The target is the UPF0122 protein NCTC13150_00951 from Urinicoccus.

Target sequence: MLERTVEIALLLDSYENLLHERTRQVLKEYFSYDLSLNEIAERHSISKQAVSDQVKRGEEKLHSFEEALGLVGKKLAHGRAIQEALLQIEKFEREKNLESLSKAKELLKEVSDGL

Starting antibody Fv, with heavy (HC) and light (LC) chains each numbered sequentially: VH: DVQLQESGPSLVKPSQTLSLTCSVTGDTEGLLQFSWIRKFPGNRLEYMGFVAVNGRIGYNPSLKSRISITRDTSKNQYYLDLNSVTTEDTATYYCANLSDGYWGQGTLVTVSA VL: DIVLTQSPATLSVTPGNSVSLSCRASQSVRYKLHWYQQKSHESPRLLIKYTDRLHSGIPSRFSGSGSGTDFTLSINSVETEDFGMYFCQQSYVYPKTFGGGTKLEIK

Structure prediction before any mutation:
Amino acid sequence: MLERTVEIALLLDSYENLLHERTRQVLKEYFSYDLSLNEIAERHSISKQAVSDQVKRGEEKLHSFEEALGLVGKKLAHGRAIQEALLQIEKFEREKNLESLSKAKELLKEVSDGL
Amino acid sequence: DVQLQESGPSLVKPSQTLSLTCSVTGDTEGLLQFSWIRKFPGNRLEYMGFVAVNGRIGYNPSLKSRISITRDTSKNQYYLDLNSVTTEDTATYYCANLSDGYWGQGTLVTVSA
Amino acid sequence: DIVLTQSPATLSVTPGNSVSLSCRASQSVRYKLHWYQQKSHESPRLLIKYTDRLHSGIPSRFSGSGSGTDFTLSINSVETEDFGMYFCQQSYVYPKTFGGGTKLEIK
């Protein structure tokens, strides 16, 4: 559950503008604003089952976008490289070891080249 | 209605290049990627690779550098090239959009001298 | 590559009975496990996406469960149209891989 909710939030951050407006609204209400299916159903004047179906279909769309376009995976890889670069800079500041600075530069170049 | 259809030769000689075309019609949904999958005698399925609308590609490492998947967006066609084939490449070849479950009918390609 | 092992290889059943088909992954695929049916001379037909999400147009007698490395496809009250091959497929680790299949046949 935690993994699913976190994953969908990441997918929405990258792909929400590829979704039809109603689908985007319903997914954000459910996964970002933590509304219940009943609360969403009331807001949109539709059945709880219709909301549940829209959430499922929207989730599948988000997964299909990531399988095709890979934007979230790339963003996460870049984030890890940046975090490691920062750790190497902190190590250089403590130890004055130029190898740590060189490693940080390599990581940042990898991120820059992958843009 | 989305329809995928494979076309190409049914017989290819060893060491030649197997070339197949996937034609896509009726795509009102805006499908974002297309894959090639093959089924060997004995019912083993192998994912070969994909091409996406943003140019992203991915190939199964088992096919190494033998495979190329390309797209002609003006024709809505997707191409598979498999180089240096052997009899072990005999299979039914499918094009598919796996995300939404669309598959072509498949085309049997036999590699034989 | 992630190996998906399906068991049993063949399952004989009398129509009306219920069956369960197993798919075991060599490492976790989380919930990104899908099920296909393939009858002779036909293309694969998507049944279940993401462990338990029934694909549009698939009868409700099909259901899926599991997580991580162990997954099950269940068919309640098998009908004669259900006989054929069943494959699992994972999309968590590249490249995507398929299981070896379970043949469901009439007893």

All structures and outcomes here come from a structural model and remain predictions, untested by experiment.

## Variant 1

Q: Is HC Phe50Tyr/LC Tyr50Phe predicted to bind better or worse than the template, the best design so far?

A: Worse. In the starting design, HC Phe50 in CDR-H2 grazes target Glu67 and Ala68, while LC Tyr50 in CDR-L2 rests against target His63. One ring gains a hydroxyl and the other loses one. The model cannot place this variant reliably, so neither substitution can be singled out.

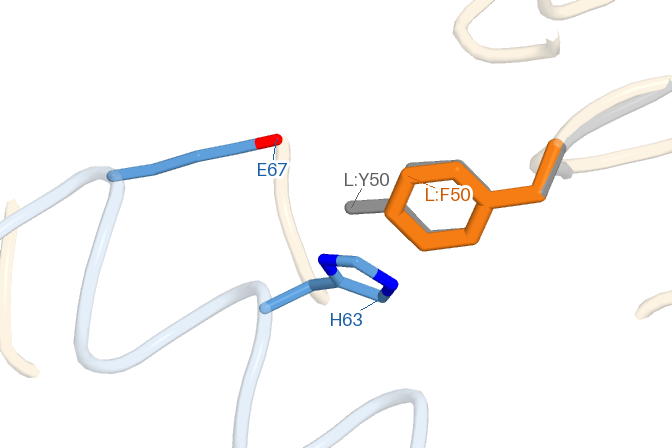
LC Tyr50Phe overlaid on the template pose near target His63 and Glu67, with the old side chain gray, the new one orange and target residues blue. Each close-up shows one of several predicted models, with close polar atoms joined by dashes; only those that persist from model to model count as bonds in the text.

## Variant 2

Q: What is the computed verdict on HC Ser99Lys: tighter, looser or the same binding?

A: Looser. Ser99 in CDR-H3 lies at the edge of contact with target Ser64 and Glu67. Lysine might seem a good partner for that glutamate, yet no dependable pose emerges. The longer side chain may simply lack room.

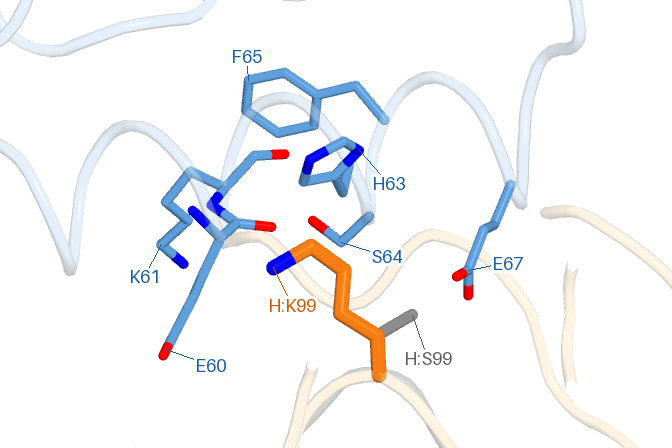
HC Ser99Lys overlaid on the template pose near target His63, Ser64 and Glu67.

## Variant 3

Q: Would HC Ala52Pro/LC Arg30Leu/LC Tyr31Asn tighten or loosen the modelled grip on the target?

A: Loosen it. HC Ala52 in CDR-H2 sits against target Ala68. In CDR-L1, Arg30 forms salt bridges with target Glu3 and Glu7, and Tyr31 hydrogen-bonds to Glu7 and His63. The substitutions remove a charge, shorten a polar side chain and constrain a loop all at once, and the resulting pose is too uncertain to apportion blame.

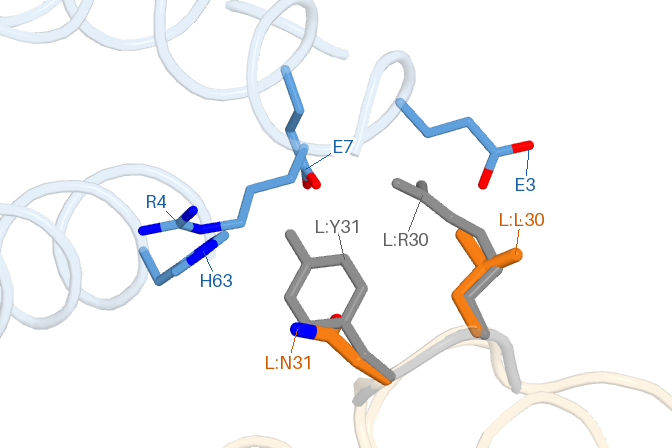
LC Arg30Leu/Tyr31Asn overlaid on the template pose near target Glu3, Arg4, Glu7 and His63.

## Variant 4

Q: In which direction does predicted binding move with HC Phe50Pro/LC Arg53Thr?

A: Downward. LC Arg53 in CDR-L2 pairs with target Glu59 but also lies near the like-charged Arg4. Threonine gives up both the attraction and the repulsion, while proline at HC 50 could distort the strand leading into CDR-H2. Without a trustworthy pose, these effects cannot be separated.

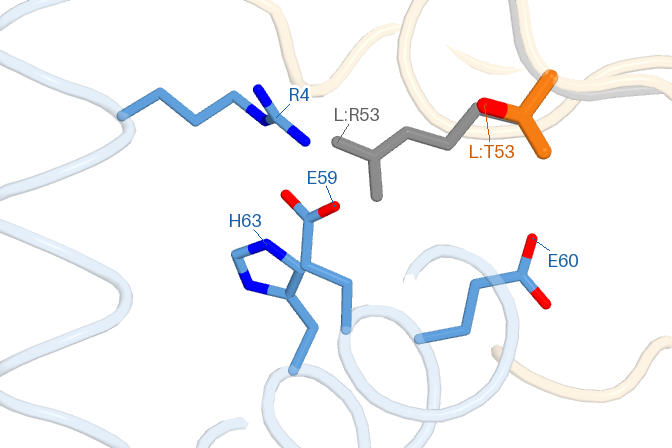
LC Arg53Thr overlaid on the template pose near target Arg4, Glu59, Glu60 and His63.

## Variant 5

Q: Should LC Arg53Asp bind better or worse than the template, according to the model?

A: Better. The salt bridge to target Glu59 goes, but so does the positive charge beside Arg4. Asp53 settles against target Lys56, although it is close to the like-charged Glu60. New contacts appear elsewhere: LC Lys49 with target Glu60, LC Arg30 with the Leu2 backbone, and HC Arg56 packing with Ala68. Relief of repulsion plausibly helps, and this variant becomes the template.

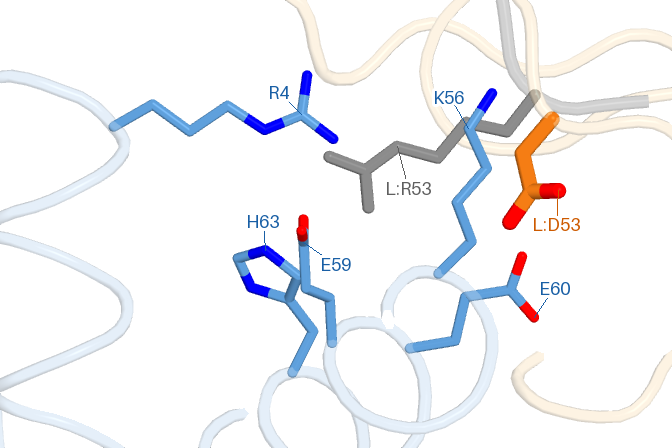
LC Arg53Asp with target Arg4, Lys56, Glu59 and Glu60.

## Variant 6

Q: Is binding expected to be tighter, looser or the same with HC Ala52Ser/LC Tyr31Glu?

A: Tighter. HC Ser52 keeps alanine's packing on target Ala68 and adds a hydrogen bond to its backbone. Nearby, HC Leu32 gains contact with target Leu69, and HC Asn54 bonds to that residue's backbone. LC Glu31, however, gives up tyrosine's contacts with target Arg4, Glu7 and His63 and finds no lasting partner. The heavy-chain gains may outweigh that loss, though neither substitution is tested alone. Both enter the template.

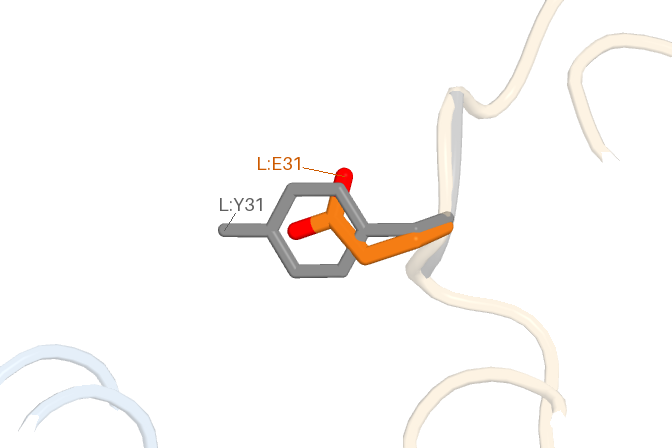
LC Tyr31Glu, with the old binder overlaid on the new pose and no target residue near enough to draw.

## Variant 7

Q: Does the model have HC Val53Phe/LC Ser91Glu tightening or loosening the grip?

A: Loosening it. HC Val53 in CDR-H2 only brushes target Leu69, and LC Ser91 in CDR-L3 only brushes Glu67. Neither replacement holds a contact, and a new touch between LC Arg30 and target Met1 does not compensate. An acid near Glu67 may be unwelcome, but the contacts leave the cause open.

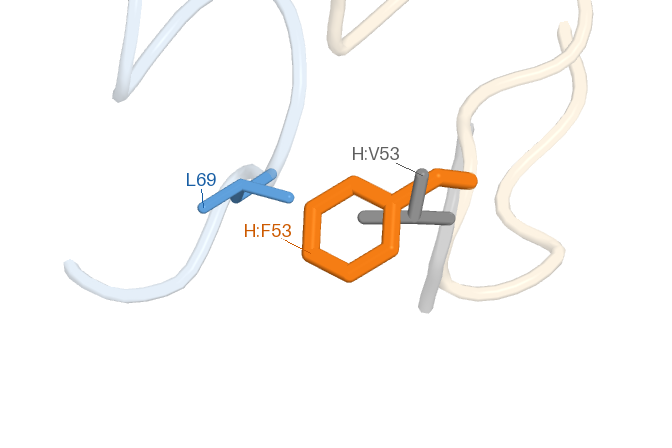
HC Val53Phe with target Leu69.

## Variant 8

Q: For LC Asp53His, which way does computed binding shift?

A: Downward. In the current template, LC Asp53 forms a salt bridge with target Arg57. Histidine lies against Lys56, Arg57 and Glu60 and hydrogen-bonds to Glu60, but cannot supply the negative charge. In this background, the ion pair appears to be worth more than the broader contact.

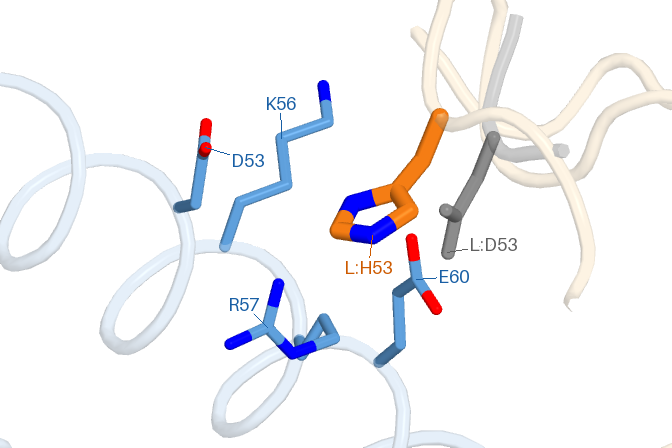
LC Asp53His with the target's Asp53, Lys56, Arg57 and Glu60.

## Variant 9

Q: Is HC Arg56Tyr/LC Asp52Asn predicted to bind better or worse than the template?

A: Far worse. HC Arg56 in CDR-H2 hydrogen-bonds to the backbone of target Glu67 and Ala68 and lies along Leu69 and Gly70, where a helix ends. LC Asp52 in CDR-L2 forms a salt bridge with target Lys56. Both charges disappear, and the model finds no convincing placement. Either loss could matter.

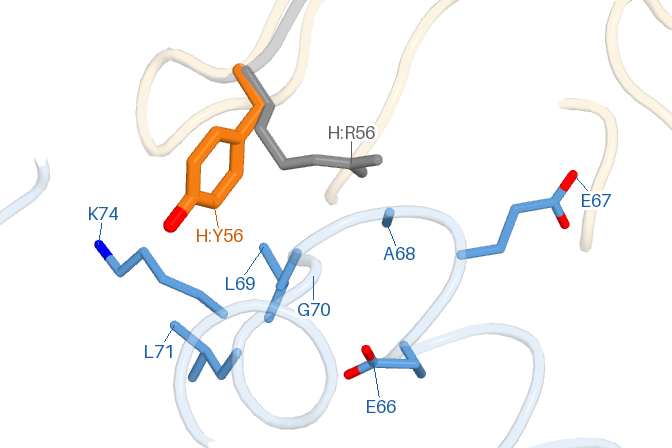
HC Arg56Tyr overlaid on the template pose near target Glu67, Ala68, Leu69 and Gly70.

## Variant 10

Q: What is the modelled verdict on HC Arg56Met: tighter, looser or unchanged?

A: Much looser, again with no reliable pose, and this time the arginine is replaced alone. Methionine is also long and flexible but cannot donate side-chain hydrogen bonds. A helix end exposes backbone carbonyls and carries a partial negative charge, which probably explains why arginine suits this spot.

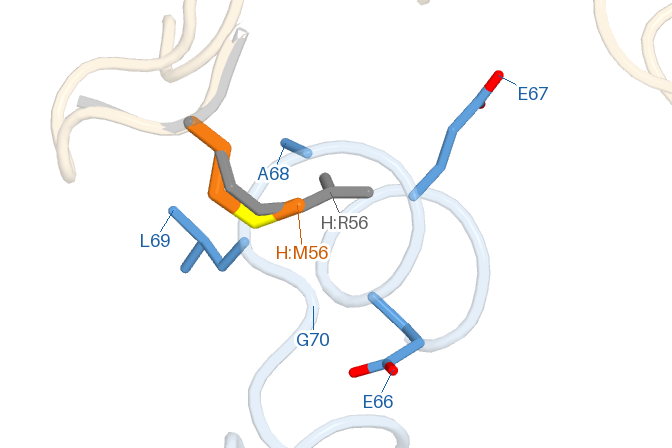
HC Arg56Met overlaid on the template pose near target Glu67, Ala68, Leu69 and Gly70.

## Variant 11

Q: Would LC Glu31Tyr/Asp53His/Val93Thr tighten or loosen the predicted grip?

A: Tighten it. The restored Tyr31 packs against target Arg4 and His63 and hydrogen-bonds to Glu7 and His63. His53 now bonds to both Arg4 and Glu60 while resting on Lys56 and Glu59. Position 93 in CDR-L3 has no lasting contact as either residue.

Around them, LC Lys32 pairs with target Glu7, LC Tyr50 meets His63 and the LC Leu54 backbone bonds to Arg57, while the heavy chain sheds some contacts with Leu69 and Gly70. Since His53 alone is unfavorable in variant 8, it may depend on Tyr31 to seat the light chain. All three substitutions carry forward.

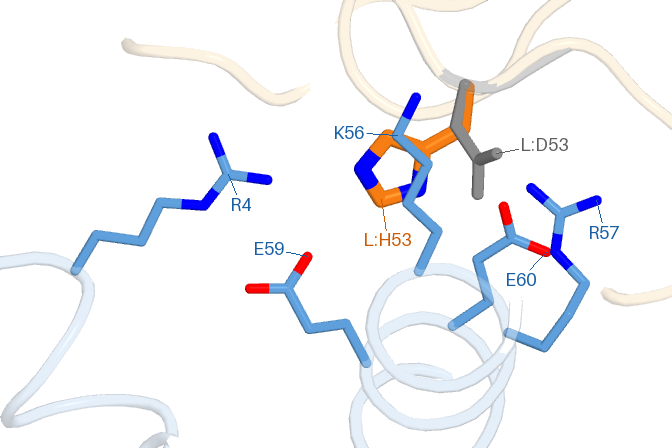
LC Asp53His with target Arg4, Lys56, Arg57, Glu59 and Glu60, the old binder overlaid on the new pose.

## Variant 12

Q: In which direction is binding expected to change with HC Arg56Leu?

A: Downward. Leucine makes only glancing contact with target Ala68, losing arginine's bonds to the Glu67 and Ala68 backbone and its packing on Leu69. HC Gln33 also slips off Ala68. As with methionine, a hydrophobic side chain seems a poor substitute for a charged hydrogen-bond donor.

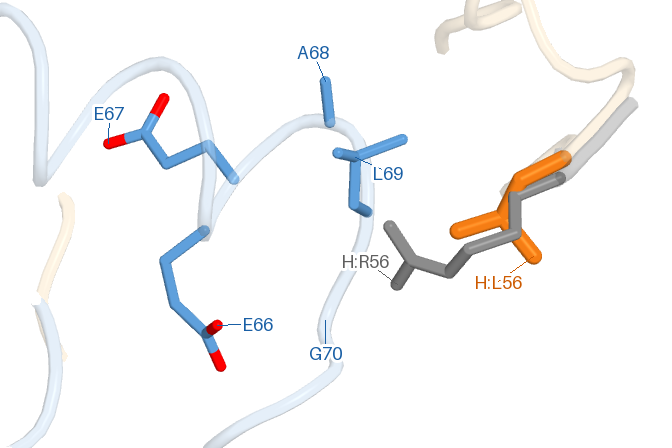
HC Arg56Leu with target Glu67, Ala68, Leu69 and Gly70.

## Variant 13

Q: Does LC Tyr94Glu bind better or worse than the template in the model?

A: Neither; about the same. This CDR-L3 position has no persistent target contact before or after, which is probably why such a different side chain matters so little. The template keeps Tyr94.

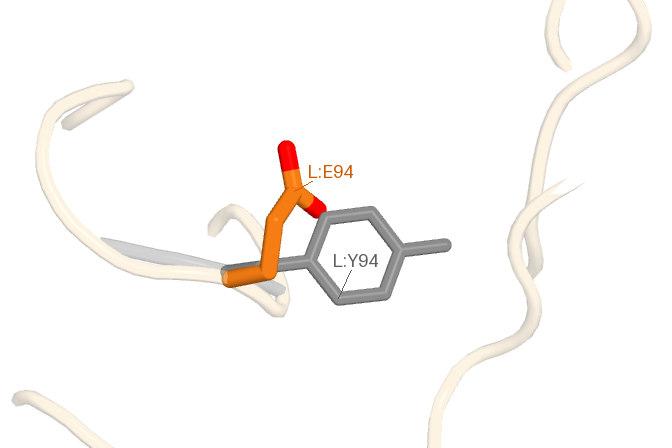
LC Tyr94Glu, with no target residue near enough to draw.

## Variant 14

Q: Is computed binding tighter, looser or the same with LC Arg30Ser?

A: About the same. Arg30 touches target Met1, bonds to the Leu2 backbone and pairs with Glu7, whereas serine merely skims Met1. Contacts with a possibly mobile chain end may be worth little, and LC Lys32 also offers Glu7 a positive partner. Arg30 stays in the template.

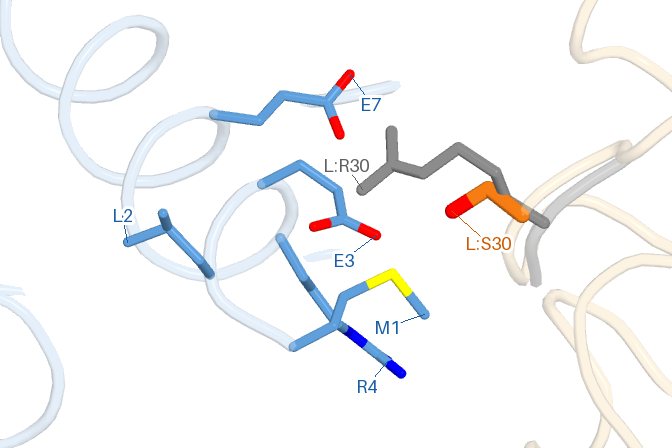
LC Arg30Ser with target Met1, Leu2 and Glu7.

## Variant 15

Q: Is HC Ser99Asn/LC Arg30Lys/LC His53Asp expected to tighten or loosen the grip?

A: Loosen it greatly. HC Asn99 hardly reaches target Ser64, and LC Lys30 holds no contact. LC Asp53 recovers the Arg57 salt bridge but sits near Glu60 and lacks histidine's hydrogen bonds. LC Tyr31 loses its packing on Arg4 and His63 and its bond to Glu7, despite heavy-chain gains at Leu69 and Gly70. This fits the idea that His53 and Tyr31 work together, though the other substitutions may contribute.

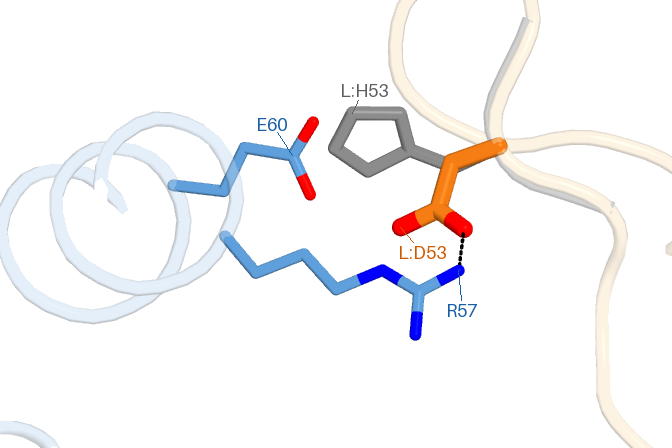
LC His53Asp with target Arg57 and Glu60, the old binder overlaid on the new pose.

## Variant 16

Q: Which way does predicted binding move with LC Ser56Asn?

A: Neither way, to any clear degree. Ser56 in CDR-L2 just reaches target Arg57, and the longer asparagine hydrogen-bonds to it. Meanwhile LC His53 loses its packing on Glu59. The two changes may offset each other, and the template keeps serine.

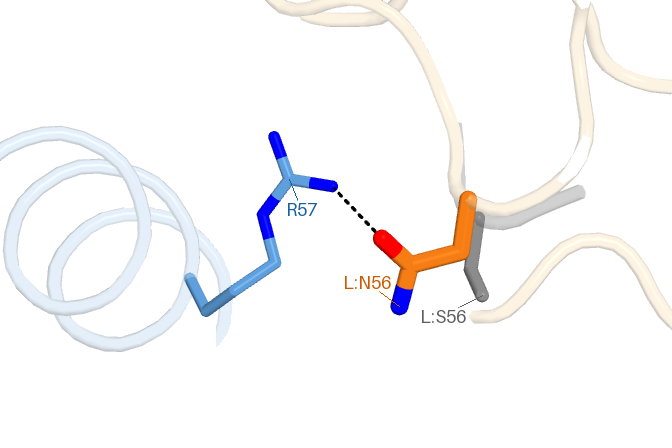
LC Ser56Asn with target Arg57.

## Variant 17

Q: Is HC Leu32Met/HC Arg56Pro/LC Ser91Thr modelled to bind better or worse than the template?

A: Far worse. HC Leu32 in CDR-H1 nestles against target Phe65 and Ala68, and LC Ser91 lies at the fringe of Glu67. Proline cannot make HC Arg56's bonds to the target backbone. The pose is unresolved and the substitutions are not separated, but the other replacements of Arg56 make it the leading suspect.

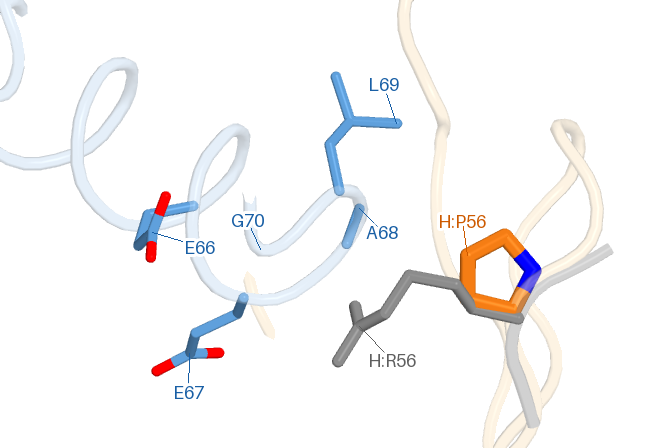
HC Arg56Pro overlaid on the template pose near target Glu67, Ala68, Leu69 and Gly70.

## The final design

The best design is variant 11, which differs from the start by HC Ala52Ser/LC Arg53His/LC Val93Thr. It is predicted to bind far better than the starting design, with moderate confidence in the modelled interface.

Final sequence: VH: DVQLQESGPSLVKPSQTLSLTCSVTGDTEGLLQFSWIRKFPGNRLEYMGFVSVNGRIGYNPSLKSRISITRDTSKNQYYLDLNSVTTEDTATYYCANLSDGYWGQGTLVTVSA VL: DIVLTQSPATLSVTPGNSVSLSCRASQSVRYKLHWYQQKSHESPRLLIKYTDHLHSGIPSRFSGSGSGTDFTLSINSVETEDFGMYFCQQSYTYPKTFGGGTKLEIK

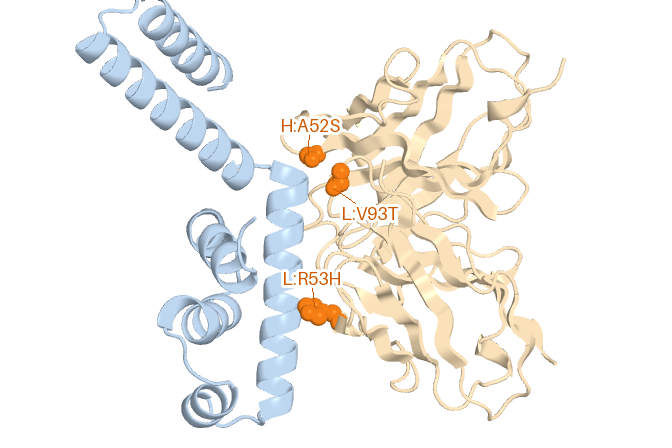
The final complex, with the target pale blue, the binder pale orange and side chains that differ from the start as orange spheres.

## What this target wants

At the helix end formed by target Glu67, Ala68 and Leu69, the predictions favor hydrogen-bond donors aimed at the backbone. HC Arg56 is the clearest case, supported by HC Gln33 and the small, polar HC Ser52. HC Leu32 supplies hydrophobic packing on target Phe65 and Ala68, and LC Lys96 a positive partner for Glu67.

On the mixed-charge surface of target Arg4, Glu7, Lys56, Glu59, Glu60 and His63, the predictions favor rings that both pack and hydrogen-bond: LC Tyr31 together with LC His53. LC Tyr50 and Lys49 add packing, and LC Lys32 pairs with Glu7. The choice at LC 53 depends on context, since aspartate does better than histidine in the Glu31 template.

The predictions argue against replacing HC Arg56, putting lysine at HC 99, or placing arginine at LC 53 beside target Arg4. LC 30, 56 and 94 tolerate the single substitutions tried, without a clear gain.